# Side-chain substitutions in a minibinder against a Nitrosomonas Rap1a-domain protein

The starting design is a helical, 91-residue minibinder set against a largely helical surface of a Rap1a immunity protein domain-containing protein from Nitrosomonas. All structures and binding effects described here are computed predictions rather than measurements.

Target sequence: MKKLIFFLAMMFCQYAIAADGNLIYQNCRSESQVVRASCVGYIQGLLAGYPWGFGKGMSASRQLLEVAGANGSEILVKYDQIALPVALRVGAGFCTSSSKGLTVEQTTDIVINYLRNNPQLRNHPSYELVMTAMEEAFPLDNCKDQ

Starting binder sequence: MVDFEKRQLEQMLKELAEEPLSEKEKFIFIILYVVGRSIADGVDVNEVAEVAIDYLKENGFDDKAELSSEVDWDKIANPDFGPAELKKYLQ

Predicted complex (target, then binder):
């Protein structure tokens, strides 16, 4: 019963997308300034949007806990003080504090090098590969300061 | 869920295990994490919310029987949360 609910929720998160790592690898290395700019824009948009979109999801999730009758309860306090801060840091996908100060060019190079070193993975969805490159470079364990 | 997001969920589980939380509280928070991830990934809020609310009812967190008639799903799907709020957590 509880495993069925968990399994169903996880199944809804498995979507395929059209763009893959071959496109990113090609575009970020293009001799065309416009094509390179589109790749850089994609990477920067994803790195900003991924944690922001998750923050919105967690805000919705908090509202569900409130609607379920948790208003003014100890569990809602624990959610705000413990669960939400952990979730927002983990849900960013990589240790953002370790990436502080990185230039756009350095970030792009991290993604290009990951794709260069993993040609067998380039047919995977582009967002997965970009986020995995950042996770490899800045592991979440580097951010565990509680 | 793609492998990347599975590793995030595993990290969430690992870090919650270190907190002073009951097993029931940990499980509720993991469900809400998965719900939040699903909504962020574009899963229909009504589908995910119904499952999550049913689970919360089974665990004593619901005085509302008619969730879909009482909840403003447009505001839940579009909460007022922006980059400034997020920066408080991603220092």
């Amino acid at each position: 019963m509880k495993k069925l609910i968990f399994f169903l929720a996880m199944m809804f998160c498995q979507y395929a997308i059209a763009a893959d790592g071959n496109l990113i690898y090609q575009n970020c290395r293009s001799e065309s300034q416009v094509v390179r700019a589109s790749c850089v824009g994609y990477i920067q948009g994803l790195l900003a949007g991924y944690p922001w979109g998750f923050g919105k999801g967690m805000s919705a999730s908090r509202q569900l806990l409130e609607v379920a009758g948790a208003n003014g309860s100890e569990i809602l306090v624990k959610y705000d003080q413990i669960a939400l801060p952990v979730a927002l840091r983990v849900g960013a996908g990589f240790c953002t504090s370790s990436s502080k100060g990185l230039t756009v060019e350095q970030t792009t190079d991290i993604v290009i090098n990951y794709l260069r070193n993993n040609p067998q993975l380039r047919n995977h969805p582009s967002y997965e590969l970009v986020m995995t490159a950042m996770e490899e470079a800045f592991p979440l364990d580097n951010c565990k300061d509680q | 869920m793609v492998d990347f997001e599975k590793r995030q969920l595993e990290q969430m589980l690992k870090e919650l295990a270190e907190e002073p939380l009951s097993e029931k509280e940990k499980f509720i928070f993991i469900i809400l994490y998965v719900v939040g991830r699903s909504i962020a990934d574009g899963v229909d809020v009504n589908e995910v919310a119904e499952v999550a609310i049913d689970y919360l009812k089974e665990n004593g967190f619901d005085d509302k029987a008619e969730l879909s008639s009482e909840v403003d799903w447009d505001k839940i799907a579009n909460p007022d949360f922006g980059p400034a709020e997020l920066k408080k957590y991603l220092q």

The binder's first helix runs past target Tyr50, Val86 and Val90, with salt bridges to target Arg89, Glu135 and Asp141. Its second helix lies against target Phe54, Ser61, Leu65, Ile75 and Tyr79. Every substitution is in the binder, and each mutant is compared with its parent, the best design up to that point.

## Glu5Gly

Glu5Gly is predicted to leave binding essentially unchanged. Glycine gives up the glutamate's hydrogen bond to target Tyr50, but the pose shifts and binder Asp41 bonds to that tyrosine, which may compensate. The starting design remains the parent.

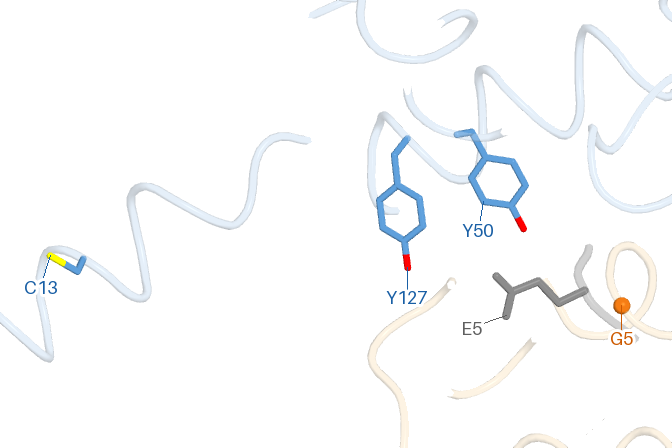
Glu5Gly near target Tyr50 and Tyr127, with the old side chain in gray, the new one in orange and target residues in blue. In every panel, a dashed line is a polar contact in that particular model; the text goes by what most predictions agree on, which may be fewer bonds.

## Leu90His

The Leu90His mutant scores level with the parent and is not kept. The leucine has no lasting target contact in this pose and histidine only grazes target Pro51, so little is exchanged.

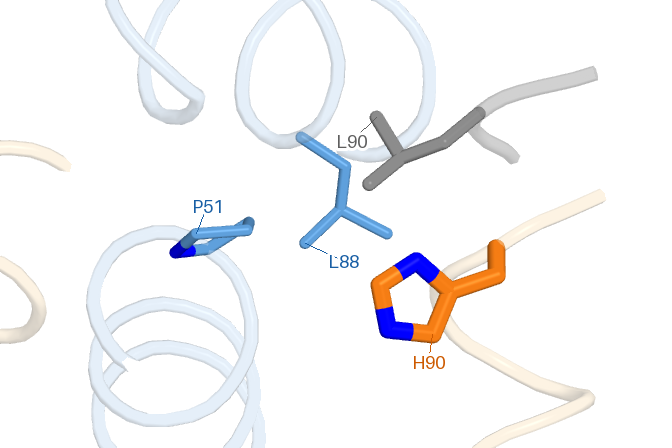
Leu90His near target Pro51 and Leu88, with the old binder superimposed on the new pose.

## Asp41Asn/Pro83Ala

Asp41Asn/Pro83Ala is predicted to stabilize the complex greatly and becomes the parent. Neither original residue holds a steady target contact, whereas Asn41 hydrogen-bonds to target Tyr50 and Ala83 packs against target Val67 and Ala68. The pose shifts, moving binder Met12 from target Val86 onto Phe54 and Val90.

A neutral amide may suit the aromatic surroundings better than a carboxylate, and alanine generally favors a helix more than proline does. The separate contributions are unresolved.

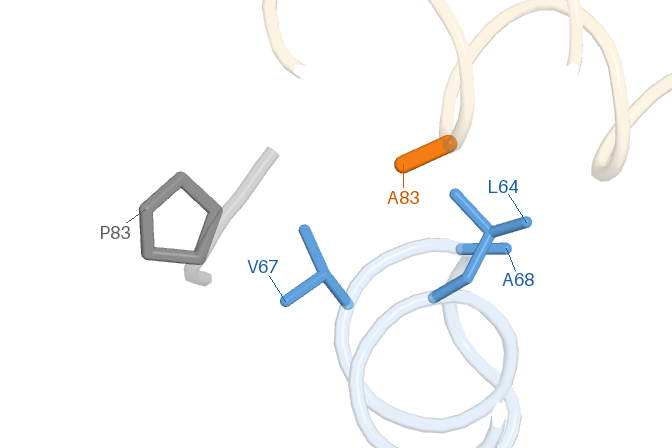
Pro83Ala beside target Leu64, Val67 and Ala68, with the old binder overlaid on the new pose.

## Phe61Asn

Phe61Asn has no appreciable effect on predicted binding and is set aside. In the new pose, neither side chain at this loop position engages the target steadily, which probably explains the tolerance.

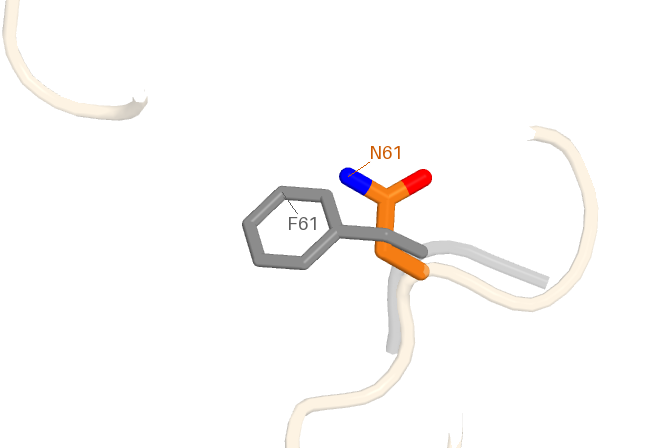
Phe61Asn, with no target residue close enough to be drawn.

## Leu90Met

Leu90Met scores on a par with the parent, which is retained. Binder Leu90, in the last helix, now rests on target Leu65 and Ala68. Methionine keeps Leu65 and trades Ala68 for Ala70, apparently an even exchange of hydrophobic packing.

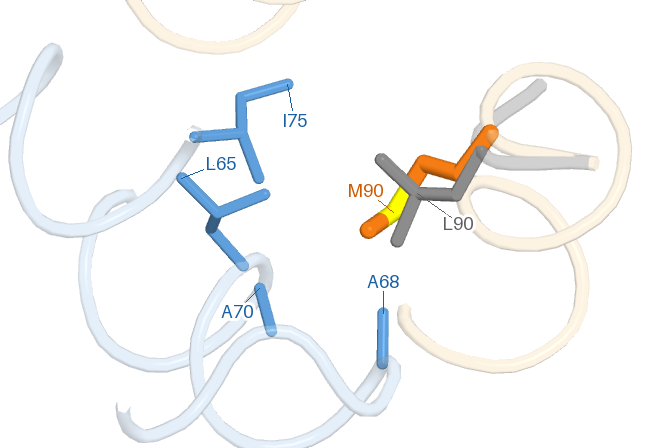
Leu90Met among target Leu65, Ala68, Ala70 and Ile75.

## Glu5Ile/Ile76Gly

Glu5Ile/Ile76Gly is predicted to diminish binding sharply and is discarded. Isoleucine cannot form the hydrogen bond that Glu5 makes to target Tyr127 in this parent, and Gly76 loses a marginal contact with target Leu64. The pose shifts, taking binder Val2 off target Tyr127 and Glu128, and binder Met12 off target Phe54. Glycine could also loosen the binder's fifth helix, so either substitution may be responsible.

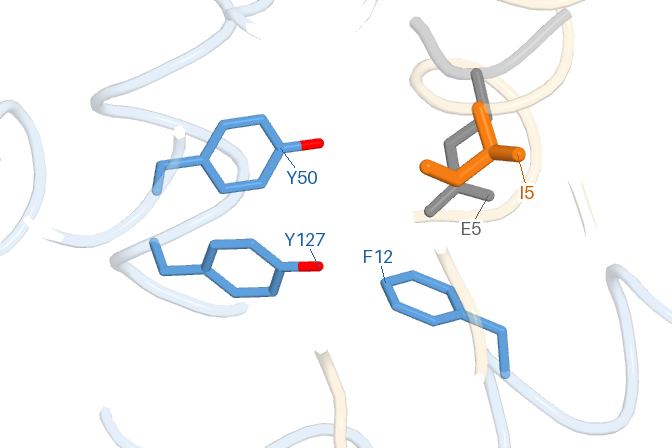
Glu5Ile near target Phe12, Tyr50 and Tyr127.

## Arg37Met

Arg37Met is predicted to boost binding and is carried forward as the new parent. Arginine, in the second helix, hydrogen-bonds to target Tyr50 and packs on target Phe54; methionine keeps only the packing. Elsewhere, binder Lys87 gains contact with target Ala68 and binder Tyr33 leaves target Met58.

A plausible reading is that an uncharged, flexible side chain suits this aromatic patch, where the cost of stripping water from arginine may outweigh its hydrogen bond.

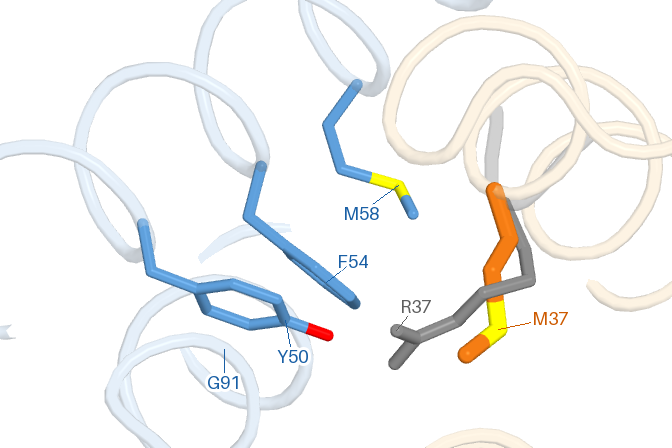
Arg37Met beside target Tyr50, Phe54, Met58 and Gly91.

## Glu5Gln/Ala83Pro

With Glu5Gln/Ala83Pro, the predicted stability of the complex holds steady, and the parent stays. Glutamine replaces the hydrogen bond to target Tyr127 with glancing contacts at Tyr50 and Tyr127. The restored proline keeps target Val67 and Ala68 and adds Leu64. This suggests that alanine is not essential at binder position 83, although the accompanying substitution could mask an effect.

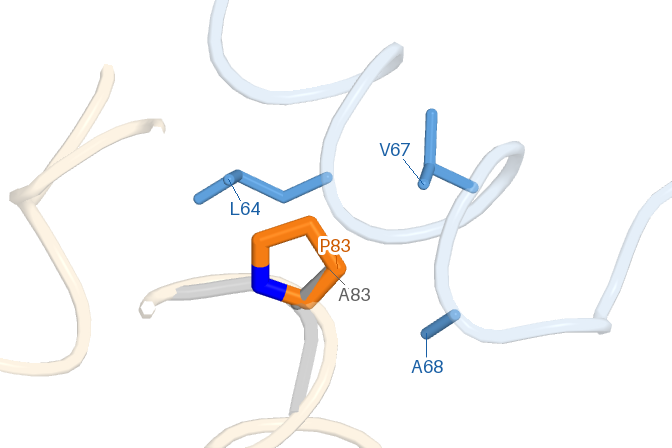
Ala83Pro against target Leu64, Val67 and Ala68.

## Ile39Ala/Ala83Pro

Ile39Ala/Ala83Pro also scores about the same as the parent and is not adopted. Ile39 covers target Gly57 and Ala60, while the shorter alanine only brushes Gly57. Pro83 again reaches target Leu64. Either both changes matter little or they offset each other.

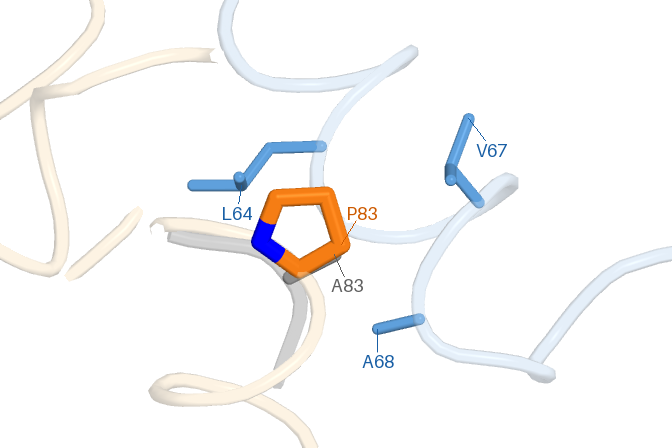
Ala83Pro, from the mutant that also carries Ile39Ala, beside target Leu64, Val67 and Ala68.

## Lys14Tyr/Ser38Trp

Predicted binding barely moves with Lys14Tyr/Ser38Trp, and the pair is dropped. Tyrosine forfeits the lysine's salt bridge to target Asp141 and just grazes target Lys144. Neither serine nor tryptophan at binder position 38 holds a target contact. The bridge appears dispensable, perhaps because water competes for both charges.

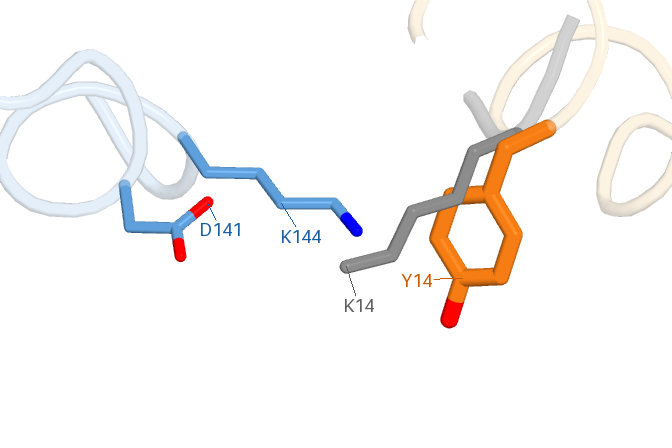
Lys14Tyr near target Asp141 and Lys144.

## Glu5Asp/Leu32Ile

Glu5Asp/Leu32Ile is predicted to destabilize the complex and is rejected. Aspartate loses the hydrogen bond to target Tyr127 and sits near the like charge of target Glu135. Binder Phe4 also loses its packing on target Tyr50 and Met131.

Ile32 preserves the leucine's backbone hydrogen bond to target Ser61 and its packing on Ser61, Leu65 and Tyr79. The contacts therefore point toward repulsion at the binder's N-terminal end, though a cost from β-branched isoleucine in a helix cannot be excluded.

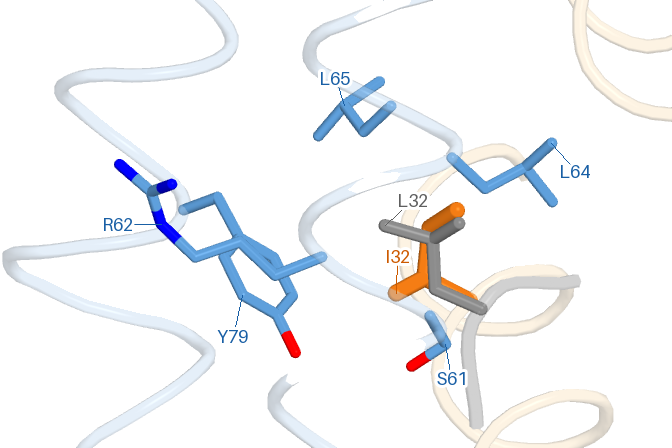
Leu32Ile among target Ser61, Leu64, Leu65 and Tyr79.

## Glu25Val/Ile28Glu

Glu25Val/Ile28Glu scores neither clearly above nor below the parent, which stands. Valine abandons the glutamate's salt bridge to target Lys78 and its packing on Ile75 and Lys78. Glu28 still leans on target Ile75, as isoleucine does, presumably through its methylene groups. This end of the second helix seems permissive.

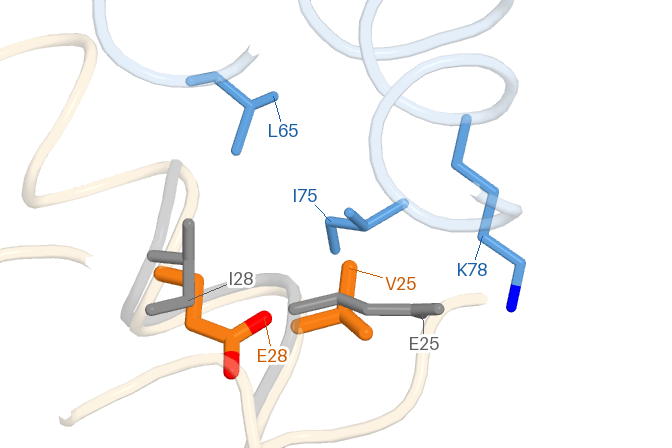
Glu25Val and Ile28Glu near target Leu65, Ile75 and Lys78.

## Gln8Glu/Phe29Asp

Gln8Glu/Phe29Asp scores far below the parent and is discarded. No reliable pose emerges, so only the old contacts can be interpreted. Gln8 packs on target Tyr50 and Val90 and hydrogen-bonds to Tyr50 and the Val90 backbone. Phe29 nestles among target Ile75, Lys78, Tyr79 and Ala83.

Glutamate lacks the amide hydrogens that can donate to a backbone carbonyl, and aspartate would place a charge in a largely nonpolar site. Either could account for the result.

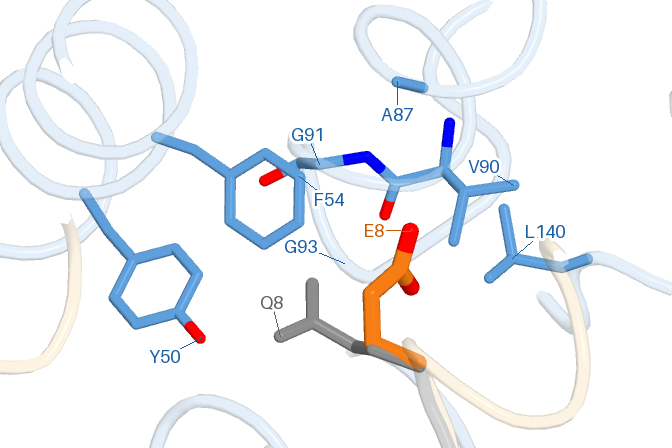
Gln8Glu near target Tyr50, Phe54 and Val90, with the mutant superimposed on the parent's pose.

## Leu32His/Ile76Trp

Leu32His/Ile76Trp is predicted to diminish binding, so the parent is kept. Histidine adds hydrogen bonding to target Ser61 and packs on Leu64, Leu65 and Tyr79. Trp76, like the isoleucine, only skims target Leu64, while binder Leu90 moves from target Leu65 and Ala68 to Ile75. A polar ring may fit poorly among the target's leucines, or tryptophan may crowd the binder's own helices.

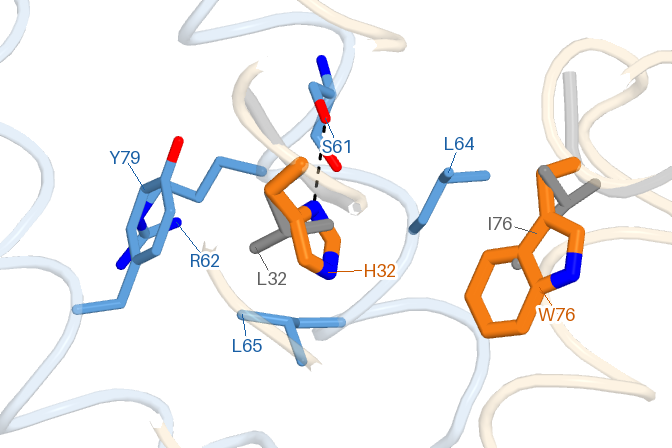
Leu32His and Ile76Trp with target Ser61, Leu64, Leu65 and Tyr79.

## Lys87Phe

Lys87Phe makes no real difference to predicted binding and is not retained. Both side chains pack on target Ala68, whose small surface probably offers a ring little more than it offers the lysine's aliphatic stem.

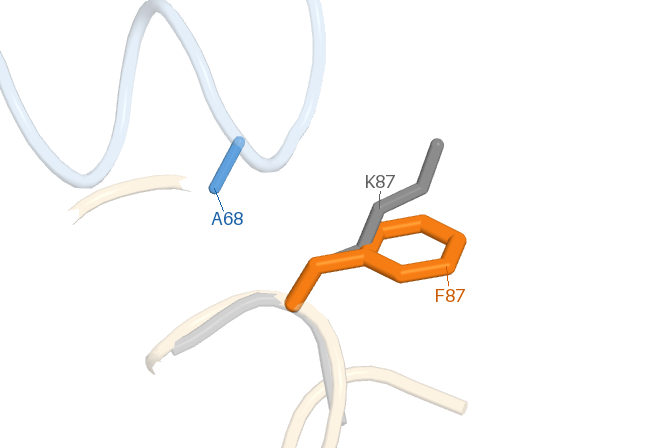
Lys87Phe beside target Ala68.

## Phe29Tyr

Phe29Tyr is predicted to leave the complex about as stable as before, and phenylalanine stays. Tyrosine preserves the packing on target Ile75, Lys78, Tyr79 and Ala83 and adds hydrogen bonds to the backbone of Ile75 and Tyr79. These may merely repay the cost of burying a hydroxyl, leaving the ring as the likely useful feature.

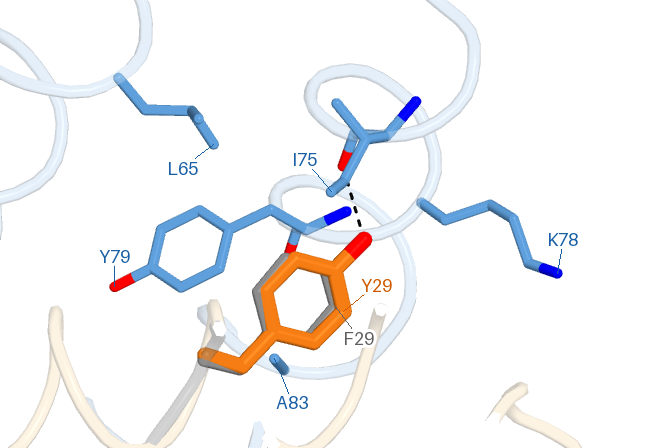
Phe29Tyr among target Ile75, Lys78, Tyr79 and Ala83.

## Met12Phe/Asn41Thr

The Met12Phe/Asn41Thr mutant scores much like the parent and is passed over. Methionine spans target Phe54, Met58, Ala87 and Val90, whereas phenylalanine contacts Val86 and Ala87. Binder Tyr33 moves onto target Phe54 and Met58, possibly compensating. Asn41 only grazes target Tyr50 and Phe54 in this parent, and threonine likewise grazes Tyr50, so the earlier hydrogen bond seems unnecessary here.

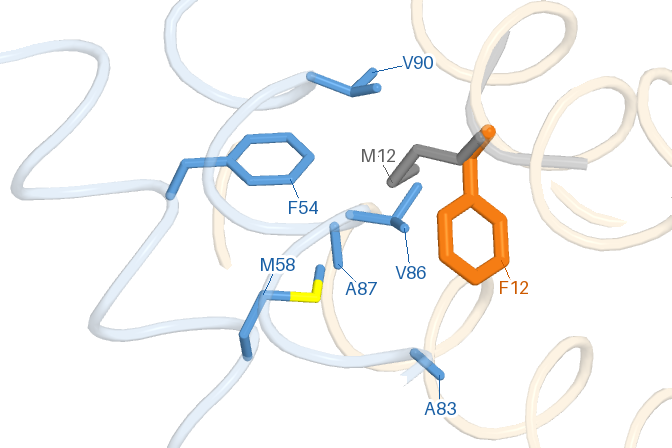
Met12Phe near target Phe54, Met58, Val86, Ala87 and Val90.

## Val2Thr

Val2Thr is neutral for predicted binding and is not carried forward. Threonine has nearly the shape of valine and packs on the same target residues, Tyr127 and Glu128.

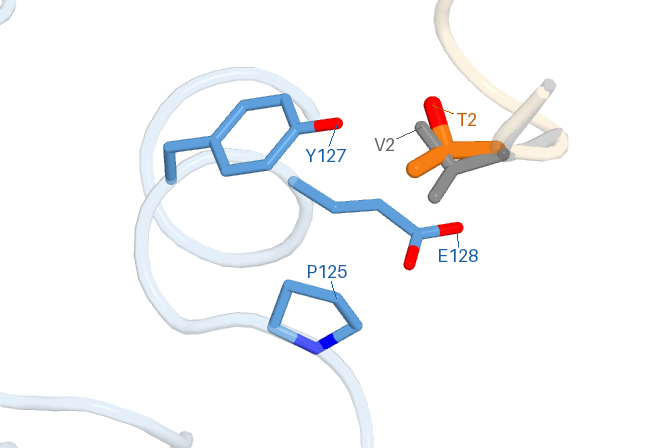
Val2Thr beside target Pro125, Tyr127 and Glu128.

## Val35Glu

Val35Glu scores close to the parent, which again stays. Both side chains rest on target Ser61, and the carboxylate can presumably remain in water.

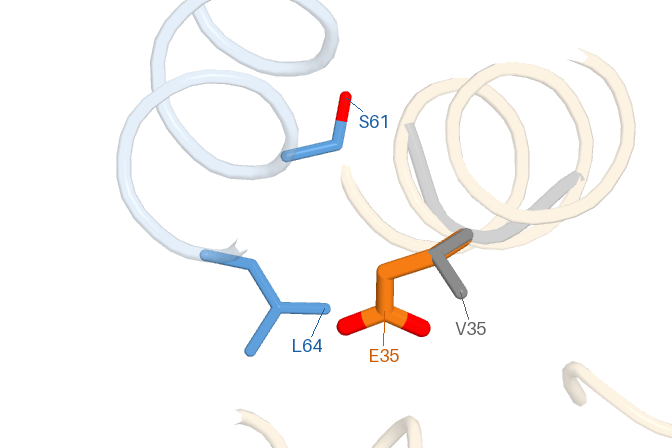
Val35Glu near target Ser61 and Leu64.

## What the target favors

The best design overall is Arg37Met/Asp41Asn/Pro83Ala, which scores far above the starting design and has a confidently predicted interface.

Final binder sequence: MVDFEKRQLEQMLKELAEEPLSEKEKFIFIILYVVGMSIANGVDVNEVAEVAIDYLKENGFDDKAELSSEVDWDKIANPDFGAAELKKYLQ

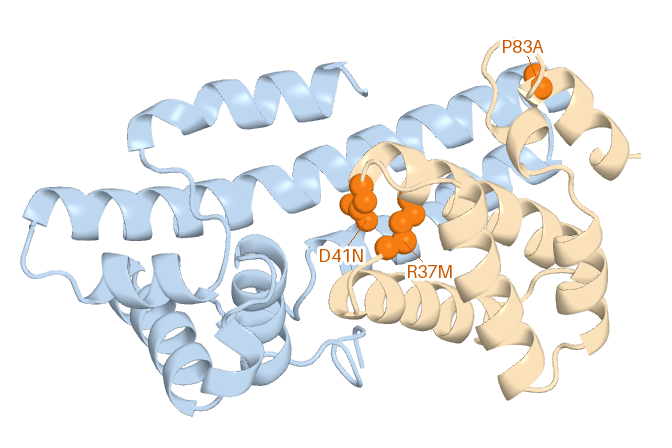
The final complex, with the target in pale blue, the binder in pale orange and side chains that differ from the start as orange spheres.

The predictions favor uncharged side chains facing target Tyr50 and Phe54: methionine over arginine at binder position 37, and asparagine or threonine at 41. In the modelled interface, binder Phe4 and Met12 supply hydrophobic packing from the first helix, and binder Gln8 bonds to target Tyr50 and Val90. The patch around target Leu65, Ile75 and Tyr79 accepts phenylalanine or tyrosine at binder position 29, with leucine the best-supported choice at 32. Target Leu64 through Ala68 accommodate alanine or proline at binder position 83 and leucine or methionine at 90.

The salt bridges from binder Lys14 and Glu25 appear optional, and binder positions 2, 35, 61 and 87 tolerate the changes tried. The predictions caution against acids at binder positions 8 and 29, aspartate near target Glu135, and replacing binder Leu32 or Ile76, although each warning rests on paired substitutions.